Substitutions in an antibody Fv modelled against Arcobacter dinitrogenase

Target, dinitrogenase from Arcobacter (possibly a single domain): MIAIPVKSEEENSNLLEEFGKAEYFALINNNKIEILKNEQKDTQEIANWLKDKNVNILISSALKENTFYTLKNNGIKVYCSQENKIKIDEILLKYADGELPILNKLSFLYQKV

Starting Fv, numbered sequentially along each chain: VH: QVQLVQSGAEVKKPGASVKVSCKASGYTFTFYYIHWVRQAPGQRLEWMGDIYMNKGNTGYNQKFKGRVTITRDTSASTAYMELSSLRSEDTAVYYCARGPGRRIASWGQGTLVTVSS VL: DIVMTQSPLSLPVTPGEPASISCRSRQSLLDSDGNNLLAWYLQKPGQSPQLLIYKASKRASGVPDRFSGSGSGTDFTLKISRVEAEDVGVYYCFQYLQSPATFGGGTKLEIK

The predicted pose of the binder on its target:
């Protein structure tokens, strides 16, 4: 199951939102989208909530390092969009085509030089 | 990479209909549009309409309204374009193309439809 | 319908030299998010069109960096910094802001 933080409750023309600001998450399973209101109060609660929904993939914009590890520790792989104003269908096509980089430990190392 | 494979060339008489297929191989997601674009000999590309593969909703260029029907079979990852009441000026190469929303990213190989008496 | 006008209609170029193709829309192609919903395609002889540029300036995957797009609103330009023999064909601009989506009339690039 794939999760995407999104700006609105609408399926069409919905946009990627920052993980920490997202009022909604789109859950994608078996070619179906379900848009859920995010009622969680912090990153750890969001990660637990996504895990309880059987999410194993998050597609997001750039994340803070601690957010990434919180998600990773809950078994969630993170793929990163390099575009902020991008529609869900475009992101899903880029993911399916292998055009989205996966976040890992190396993604944060250059900021410590 | 996704490839779009179209059905073969067709020769039709005026007044007939043609149905062209477009299969998206190597792809299981349905969150994309298939667009239909034609090109008459020596003419520019012309957008005919599209279908959202997930929900099946369609949009048509009003120039073709009433004559074009776009459908899909999600289990086969295939879209179809049917053009009715064919005339000689409908002789063209018909392309399917894939993209997010109205943007076209990748194209099929084209299907020549020849309408002659 | 948004009318798209390209110039020149024909563009003979010596290999290794730059080329510039203009596209003008009758209406602004800016969407509410500030993106210019304009694309450029190349149709090589006997082939299907292929995407070069989207959102006016973003290069599609696998497209050489000698291709660049610029412009905003109603005026757009495709530039090729050094033309190669494989670049011959017809270039089309395309607006996808509103239905019906519309193409320019094409610019035929030829080696002189």
């Amino acid at each position: 199951m794939i999760a995407i933080p999104v700006k609105s409750e609408e399926e069409n023309s919905n946009l990627l939102e920052e993980f920490g600001k997202a009022e909604y998450f789109a859950l994608i399973n078996n070619n179906k989208i379900e848009i859920l209101k995010n009622e969680q109060k912090d990153t750890q609660e969001i990660a637990n909530w996504l895990k309880d929904k059987n999410v194993n993939i998050l597609i997001s914009s750039a994340l803070k390092e601690n957010t990434f590890y919180t998600l990773k520790n809950n078994g969630i792989k993170v793929y990163c969009s390099q575009e902020n104003k991008i529609k869900i269908d475009e992101i899903l096509l880029k993911y399916a085509d292998g055009e989205l980089p996966i976040l890992n430990k190396l993604s944060f190392l250059y900021q410590k030089v | 990479q996704v490839q779009l494979v179209q059905s073969g060339a067709e020769v039709k008489k005026p007044g007939a209909s043609v149905k062209v297929s477009c299969k998206a191989s190597g792809y299981t997601f349905t969150f994309y549009y298939i667009h239909w674009v034609r090109q008459a000999p020596g003419q520019r590309l012309e957008w005919m309409g599209d279908i959202y593969m997930n929900k099946g909703n369609t949009g048509y260029n009003q120039k073709f309204k009433g004559r074009v029907t776009i459908t899909r079979d999600t289990s086969a990852s295939t879209a179809y374009m049917e053009l009715s009441s064919l005339r000689s000026e409908d002789t063209a190469v018909y392309y399917c193309a894939r993209g997010p929303g109205r943007r076209i990213a990748s194209w099929g190989q084209g299907t020549l439809v020849t309408v002659s008496s | 319908d948004i009318v798209m006008t390209q110039s020149p209609l024909s563009l003979p170029v010596t290999p290794g030299e730059p080329a510039s193709i203009s596209c003008r829309s009758r209406q602004s192609l800016l969407d509410s998010d500030g993106n210019n919903l304009l694309a450029w395609y190349l149709q090589k002889p006997g082939q299907s069109p292929q995407l070069l540029i989207y959102k006016a300036s973003k290069r599609a995957s696998g497209v050489p960096d000698r291709f660049s797009g610029s412009g905003s609103g109603t005026d757009f330009t495709l530039k090729i910094s050094r033309v190669e023999a494989e670049d011959v064909g017809v270039y089309y601009c395309f607006q996808y802001l509103q239905s019906p989506a519309t193409f320019g009339g094409g610019t035929k690039l030829e080696i002189k």

All structures and effects on binding are a prediction model's estimates, not measurements.

The first variant put glutamine in place of VH Tyr32 (CDR-H1) and lysine in place of VH Gly101 (CDR-H3). It scored below the starting design. Tyr32 had rested against target Leu93, and the Gly101 backbone had hydrogen-bonded to target Asp89. The variant could not be placed reliably, and neither substitution could be blamed individually.

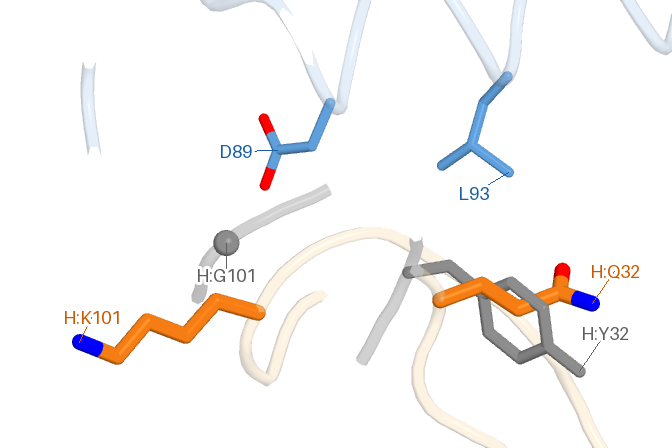
VH Gln32 and Lys101 near target Asp89 and Leu93, with old side chains gray, new ones orange and target residues blue. Each close-up shows one of several predicted models, with close polar atoms joined by dashes; the text follows the consensus of the predictions, so the two can differ.

With leucine in place of VH Phe31 (CDR-H1), predicted affinity decreased. The ring had nestled among target Ile28, Asn31, Lys32, Ile33 and Leu92. The new pose was uncertain, but leucine probably filled this largely hydrophobic patch less well.

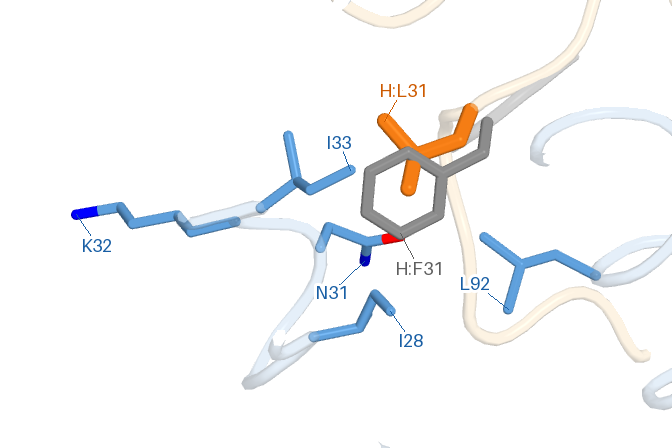
Leucine in place of VH Phe31, with target Ile28, Ile33 and Leu92.

Threonine in place of VH Tyr52 and serine in place of VH Asn54 (both CDR-H2), with serine in place of VH Gly101, were strongly disfavored by the calculation. Tyr52 had made no steady contact, while Asn54 had hydrogen-bonded to the backbone of target Asn31. No dependable pose emerged to show which change mattered.

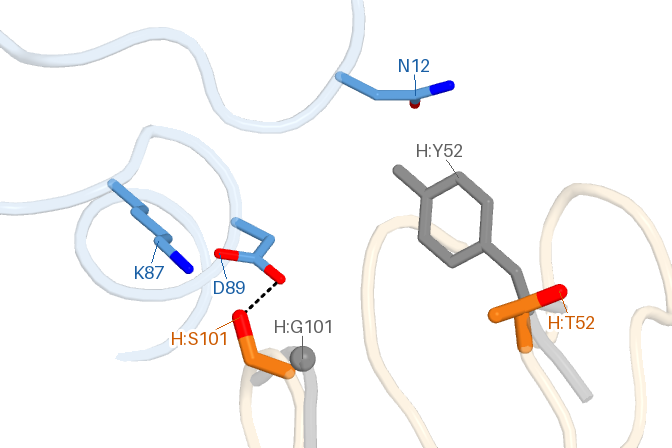
VH Thr52 and Ser101 near target Asn12, Lys87 and Asp89.

Tyrosine in place of VH Phe31 greatly reduced predicted binding and left the pose unresolved. Only a hydroxyl had been added, suggesting that a polar group was costly beside target Ile28 and Leu92.

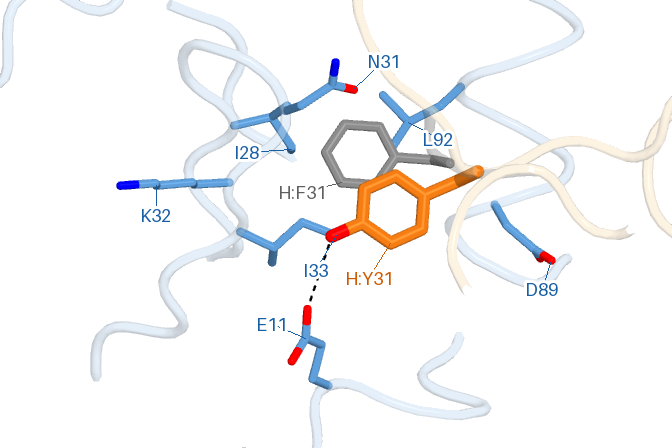
Tyrosine in place of VH Phe31, with target Ile28, Asn31, Ile33 and Leu92.

Next came tyrosine in place of VH Arg103 (CDR-H3) and isoleucine in place of VL Lys58 (CDR-L2). Predicted affinity increased, and this variant became the current lead. A salt bridge from position 103 to target Glu90 became a hydrogen bond, while Ile58 kept contact with target Glu83 without lysine's charge pairing. VL Asn35 and Tyr54 gained hydrogen bonds to the target's Lys85 backbone and Glu83, respectively, although the VH Gly101 bond to target Asp89 and the VH Tyr27 contact with target Ala96 were lost. A closer VL fit may have outweighed these losses.

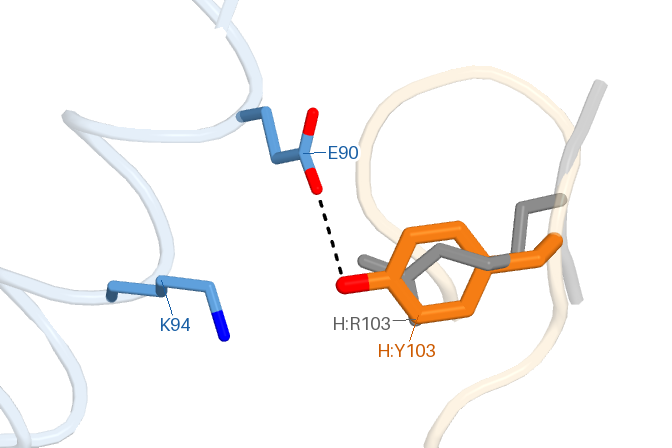
Tyrosine in place of VH Arg103, with target Glu90 and Lys94.

Lysine in place of VH Gly101, now alone, scored above the current lead and was carried forward. Glycine had only grazed target Asp89, whereas lysine restored the backbone hydrogen bond, though VH Pro100 lost contact with target Leu93. Lysine may have steadied the loop or suited the acidic surface nearby, but no salt bridge appeared.

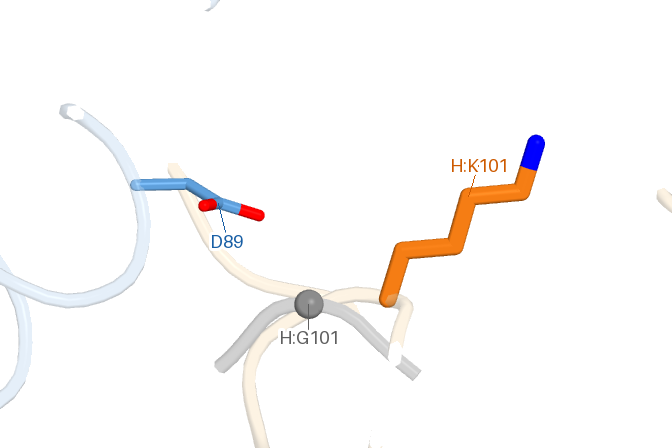
Lysine in place of VH Gly101, with target Asp89.

Histidines in place of VH Phe31 and VH Lys55 (CDR-H2), with aspartate in place of VH Gly99 (CDR-H3), were predicted to be very damaging. No reliable pose was found. Possible causes included a polar ring in the hydrophobic patch, loss of the Lys55 salt bridge to target Glu11, and a charge beside target Leu93.

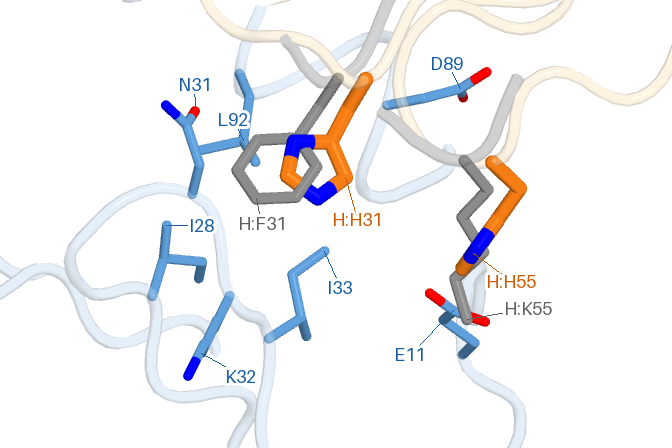
VH His31 and His55 laid onto the earlier design's pose, near target Glu11, Ile33 and Leu92.

With lysine in place of both VH Arg102 (CDR-H3) and VL Asp33 (CDR-L1), the variant scored far below the current lead. Both original residues had lightly touched target Lys87, and Asp33 also target Lys85. The pose was uncertain, but reversing a charge beside these lysines could have caused repulsion.

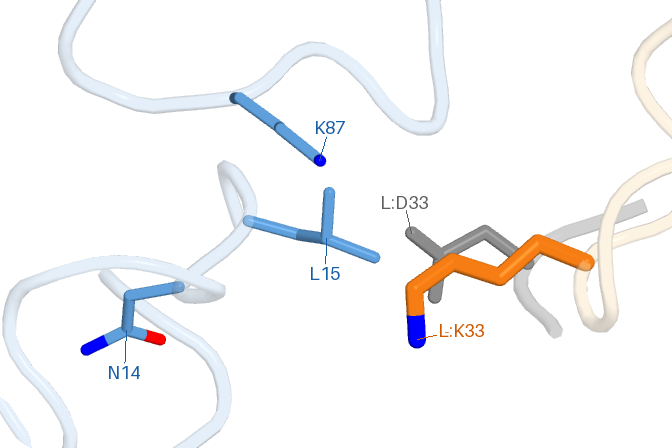
Lysine in place of VL Asp33, with target Asn14, Leu15 and Lys87.

Another variant combined isoleucine in place of VH Phe29 (CDR-H1), threonine in place of VH Lys55 and tryptophan in place of VL Asn35 (CDR-L1). Predicted affinity decreased sharply, with no trustworthy pose. Phe29 had lain against target Ile2, Tyr95 and Ala96, Lys55 had paired with target Glu11, and Asn35 had bonded to the target Lys85 backbone. Disturbing any of these could have contributed.

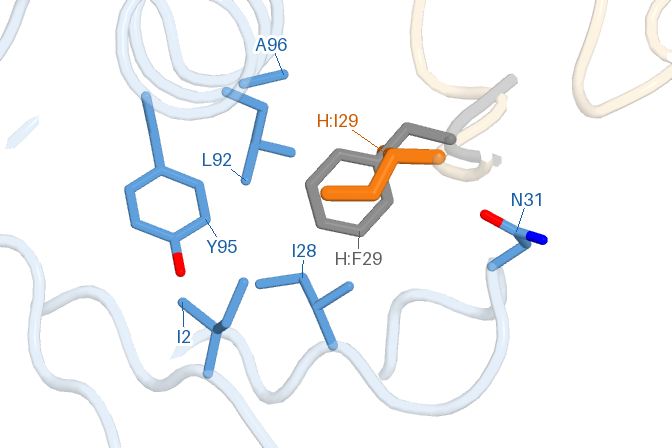
Isoleucine in place of VH Phe29, with target Ile2, Tyr95 and Ala96.

Glutamine in place of VH Tyr32, isoleucine in place of VH Ala105 (CDR-H3) and asparagine in place of VL Leu37 (CDR-L1) together improved predicted binding, and all were kept. Gln32 settled against target Leu93, which tyrosine had by then only brushed, and Ile105 reached it where alanine had not. VH Pro100 regained contact with that leucine as VH Arg98 lost it. Position 37 made no steady contact either way. Better burial of Leu93 was a plausible explanation, though no substitution was isolated.

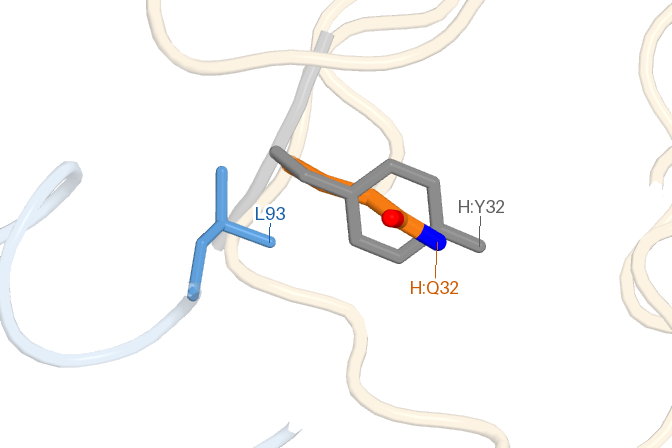
Glutamine in place of VH Tyr32, with target Leu93.

Tyrosine in place of VH Phe31, with glutamines in place of VH Tyr103 and VL Asn35, was disfavored by the calculation. Tyr31 formed hydrogen bonds to the backbone of target Asn31, Lys32 and Ile33 but lost target Ile28 and Leu92. Gln103 kept the bond to target Glu90 without the ring's packing. Gln35 lost the bond to the target Lys85 backbone, while VL Asp33 gained one to that residue. The new polar contacts apparently did not repay the lost packing.

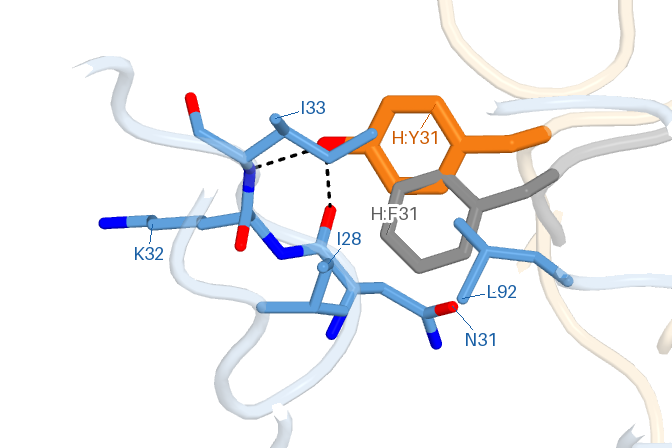
Tyrosine in place of VH Phe31, with target Ile28, Asn31, Lys32, Ile33 and Leu92.

Isoleucine in place of the framework residue VL Tyr54 reduced predicted binding. Tyrosine had leaned against target Glu83 and hydrogen-bonded to it and to target Lys94. Isoleucine, shorter and lacking a hydroxyl, held no steady contact, which probably explained the drop.

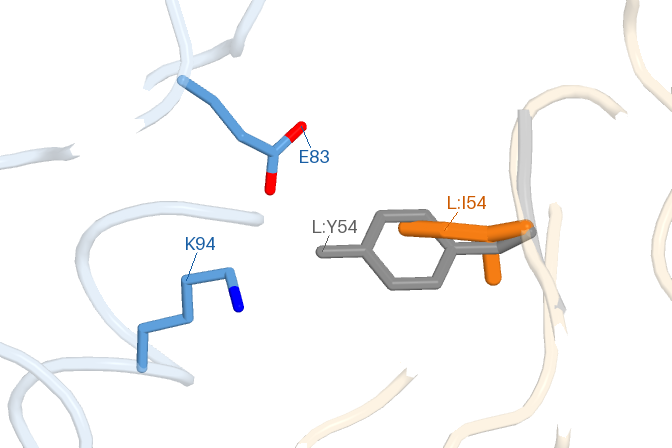
Isoleucine in place of VL Tyr54, with target Glu83 and Lys94.

With alanine in place of VH Pro100 (CDR-H3), asparagine in place of VL Asp33 and glutamate in place of VL Lys55 (CDR-L2), predicted affinity decreased steeply. Ala100 kept target Glu90 but lost Leu93. Asn33 gave up the aspartate's hydrogen bond to target Asn14 and salt bridge to Lys87. Glu55, probably repelled, lost the lysine's salt bridges to target Glu83 and Glu90 and its bond to the Lys85 backbone. VL Asn35 also came away from target Lys85.

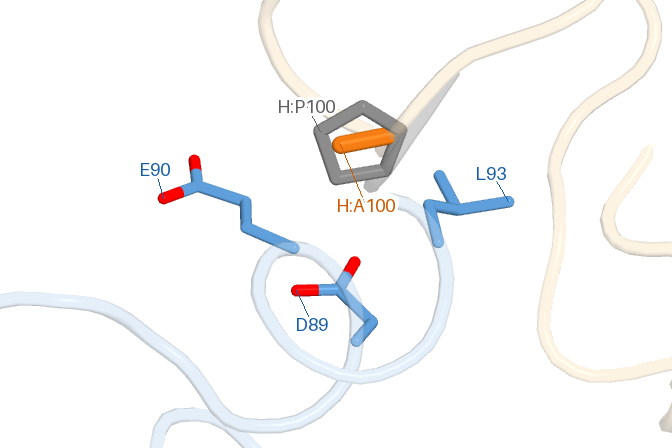
Alanine in place of VH Pro100, with target Asp89, Glu90 and Leu93.

Tyrosine in place of VH Gly99 and isoleucine in place of VL Gly34 (CDR-L1) scored far below the current lead. The glycines had skimmed target Leu93 and Lys85, respectively. No clear pose resulted, but bulky side chains may have crowded the interface or strained the loops.

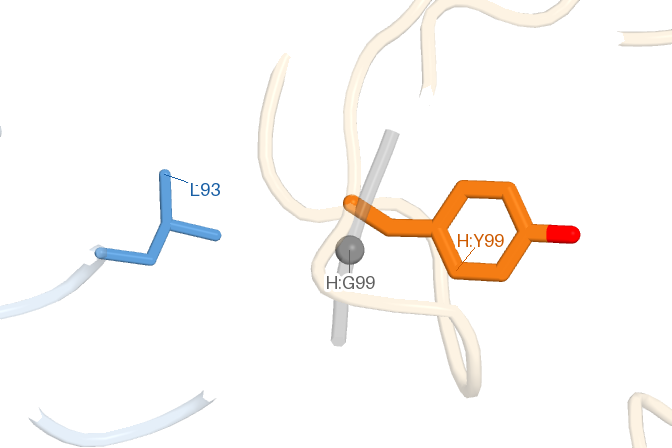
Tyrosine in place of VH Gly99, with target Leu93.

Glutamates in place of VL Asp33 and Asn35, with lysine in place of VL Ser61 (CDR-L2), left predicted binding essentially unchanged, and the current lead stayed. Glu33 preserved the interactions with target Asn14 and Lys87 and added a backbone hydrogen bond to Lys85, perhaps offsetting the bond lost at position 35. Lys61 touched target Glu99 as serine had, without a salt bridge.

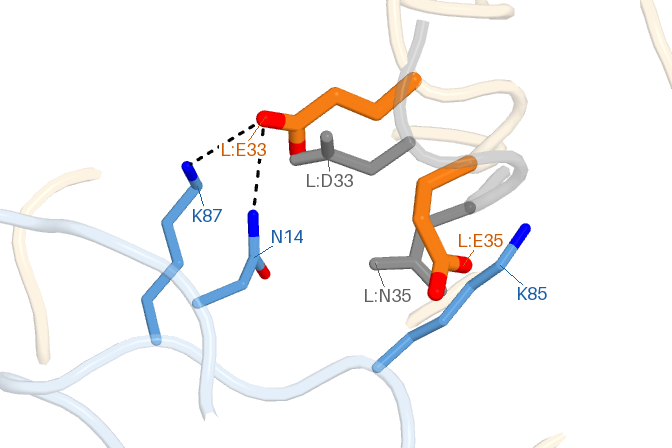
VL Glu33 and Glu35 near target Asn14, Lys85 and Lys87.

Phenylalanine in place of VH Met53 (CDR-H2) was predicted to be tolerated, scoring about level, and was not kept. Neither side chain steadily contacted the target, and a new contact between VH Phe29 and target Leu93 brought no evident benefit.

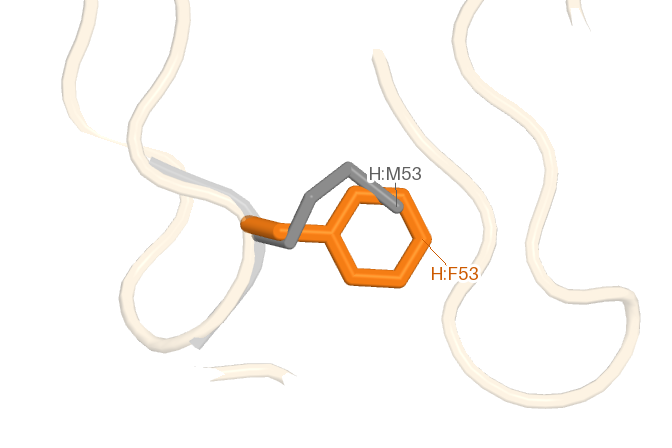
Phenylalanine in place of VH Met53, with no target residue close enough to draw.

Threonine in place of VH Tyr33 (CDR-H1), tyrosine in place of VH Ile105 and aspartate in place of VL Gly34 together reduced predicted binding. Position 33 stayed clear of the target, and position 34 still only grazed target Lys85. Tyr105 traded contact with target Leu93 for a hydrogen bond to target Glu99, possibly a poor exchange.

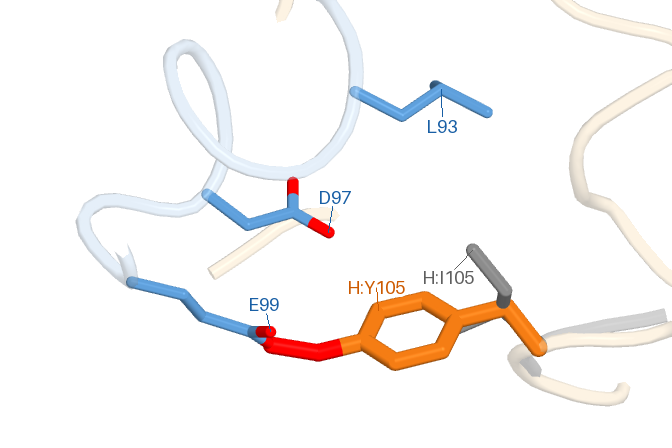
Tyrosine in place of VH Ile105, with target Leu93, Asp97 and Glu99.

The best design scored far above the start and had a confidently predicted interface. It carried VH Gln32, Lys101, Tyr103 and Ile105, with VL Asn37 and Ile58.

Final Fv: VH: QVQLVQSGAEVKKPGASVKVSCKASGYTFTFQYIHWVRQAPGQRLEWMGDIYMNKGNTGYNQKFKGRVTITRDTSASTAYMELSSLRSEDTAVYYCARGPKRYIISWGQGTLVTVSS VL: DIVMTQSPLSLPVTPGEPASISCRSRQSLLDSDGNNNLAWYLQKPGQSPQLLIYKASIRASGVPDRFSGSGSGTDFTLKISRVEAEDVGVYYCFQYLQSPATFGGGTKLEIK

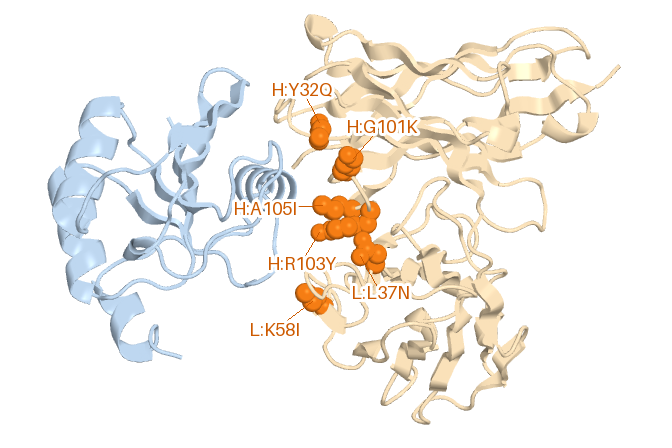
The final complex, with the target pale blue, the binder pale orange and side chains differing from the start as orange spheres.

The predictions favored a binder that covered the target's hydrophobic surfaces. Phenylalanine at VH 31 suited the patch around target Ile28, Ile33 and Leu92 better than leucine or tyrosine. The helical target Leu93 was best served by VH Gln32, Pro100 and Ile105 as a group.

Around these, the calculation favored complementary charges: VH Lys55 facing target Glu11, VH Arg98 facing Asp97, VL Lys55 facing Glu83 and Glu90, and an acid at VL 33 facing Lys87. Single substitutions supported tyrosine at VL 54, bridging target Glu83 and Lys94, and lysine at VH 101 beside target Asp89. Not every target acid needed a salt bridge, since VH Tyr103 and VL Ile58 were jointly preferred to basic residues.

The changes to avoid, inferred mostly from combined substitutions, were charge reversals at VL 33 and 55, larger residues at VH Gly99 and VL Gly34, and hydrogen bonds gained at the expense of hydrophobic packing.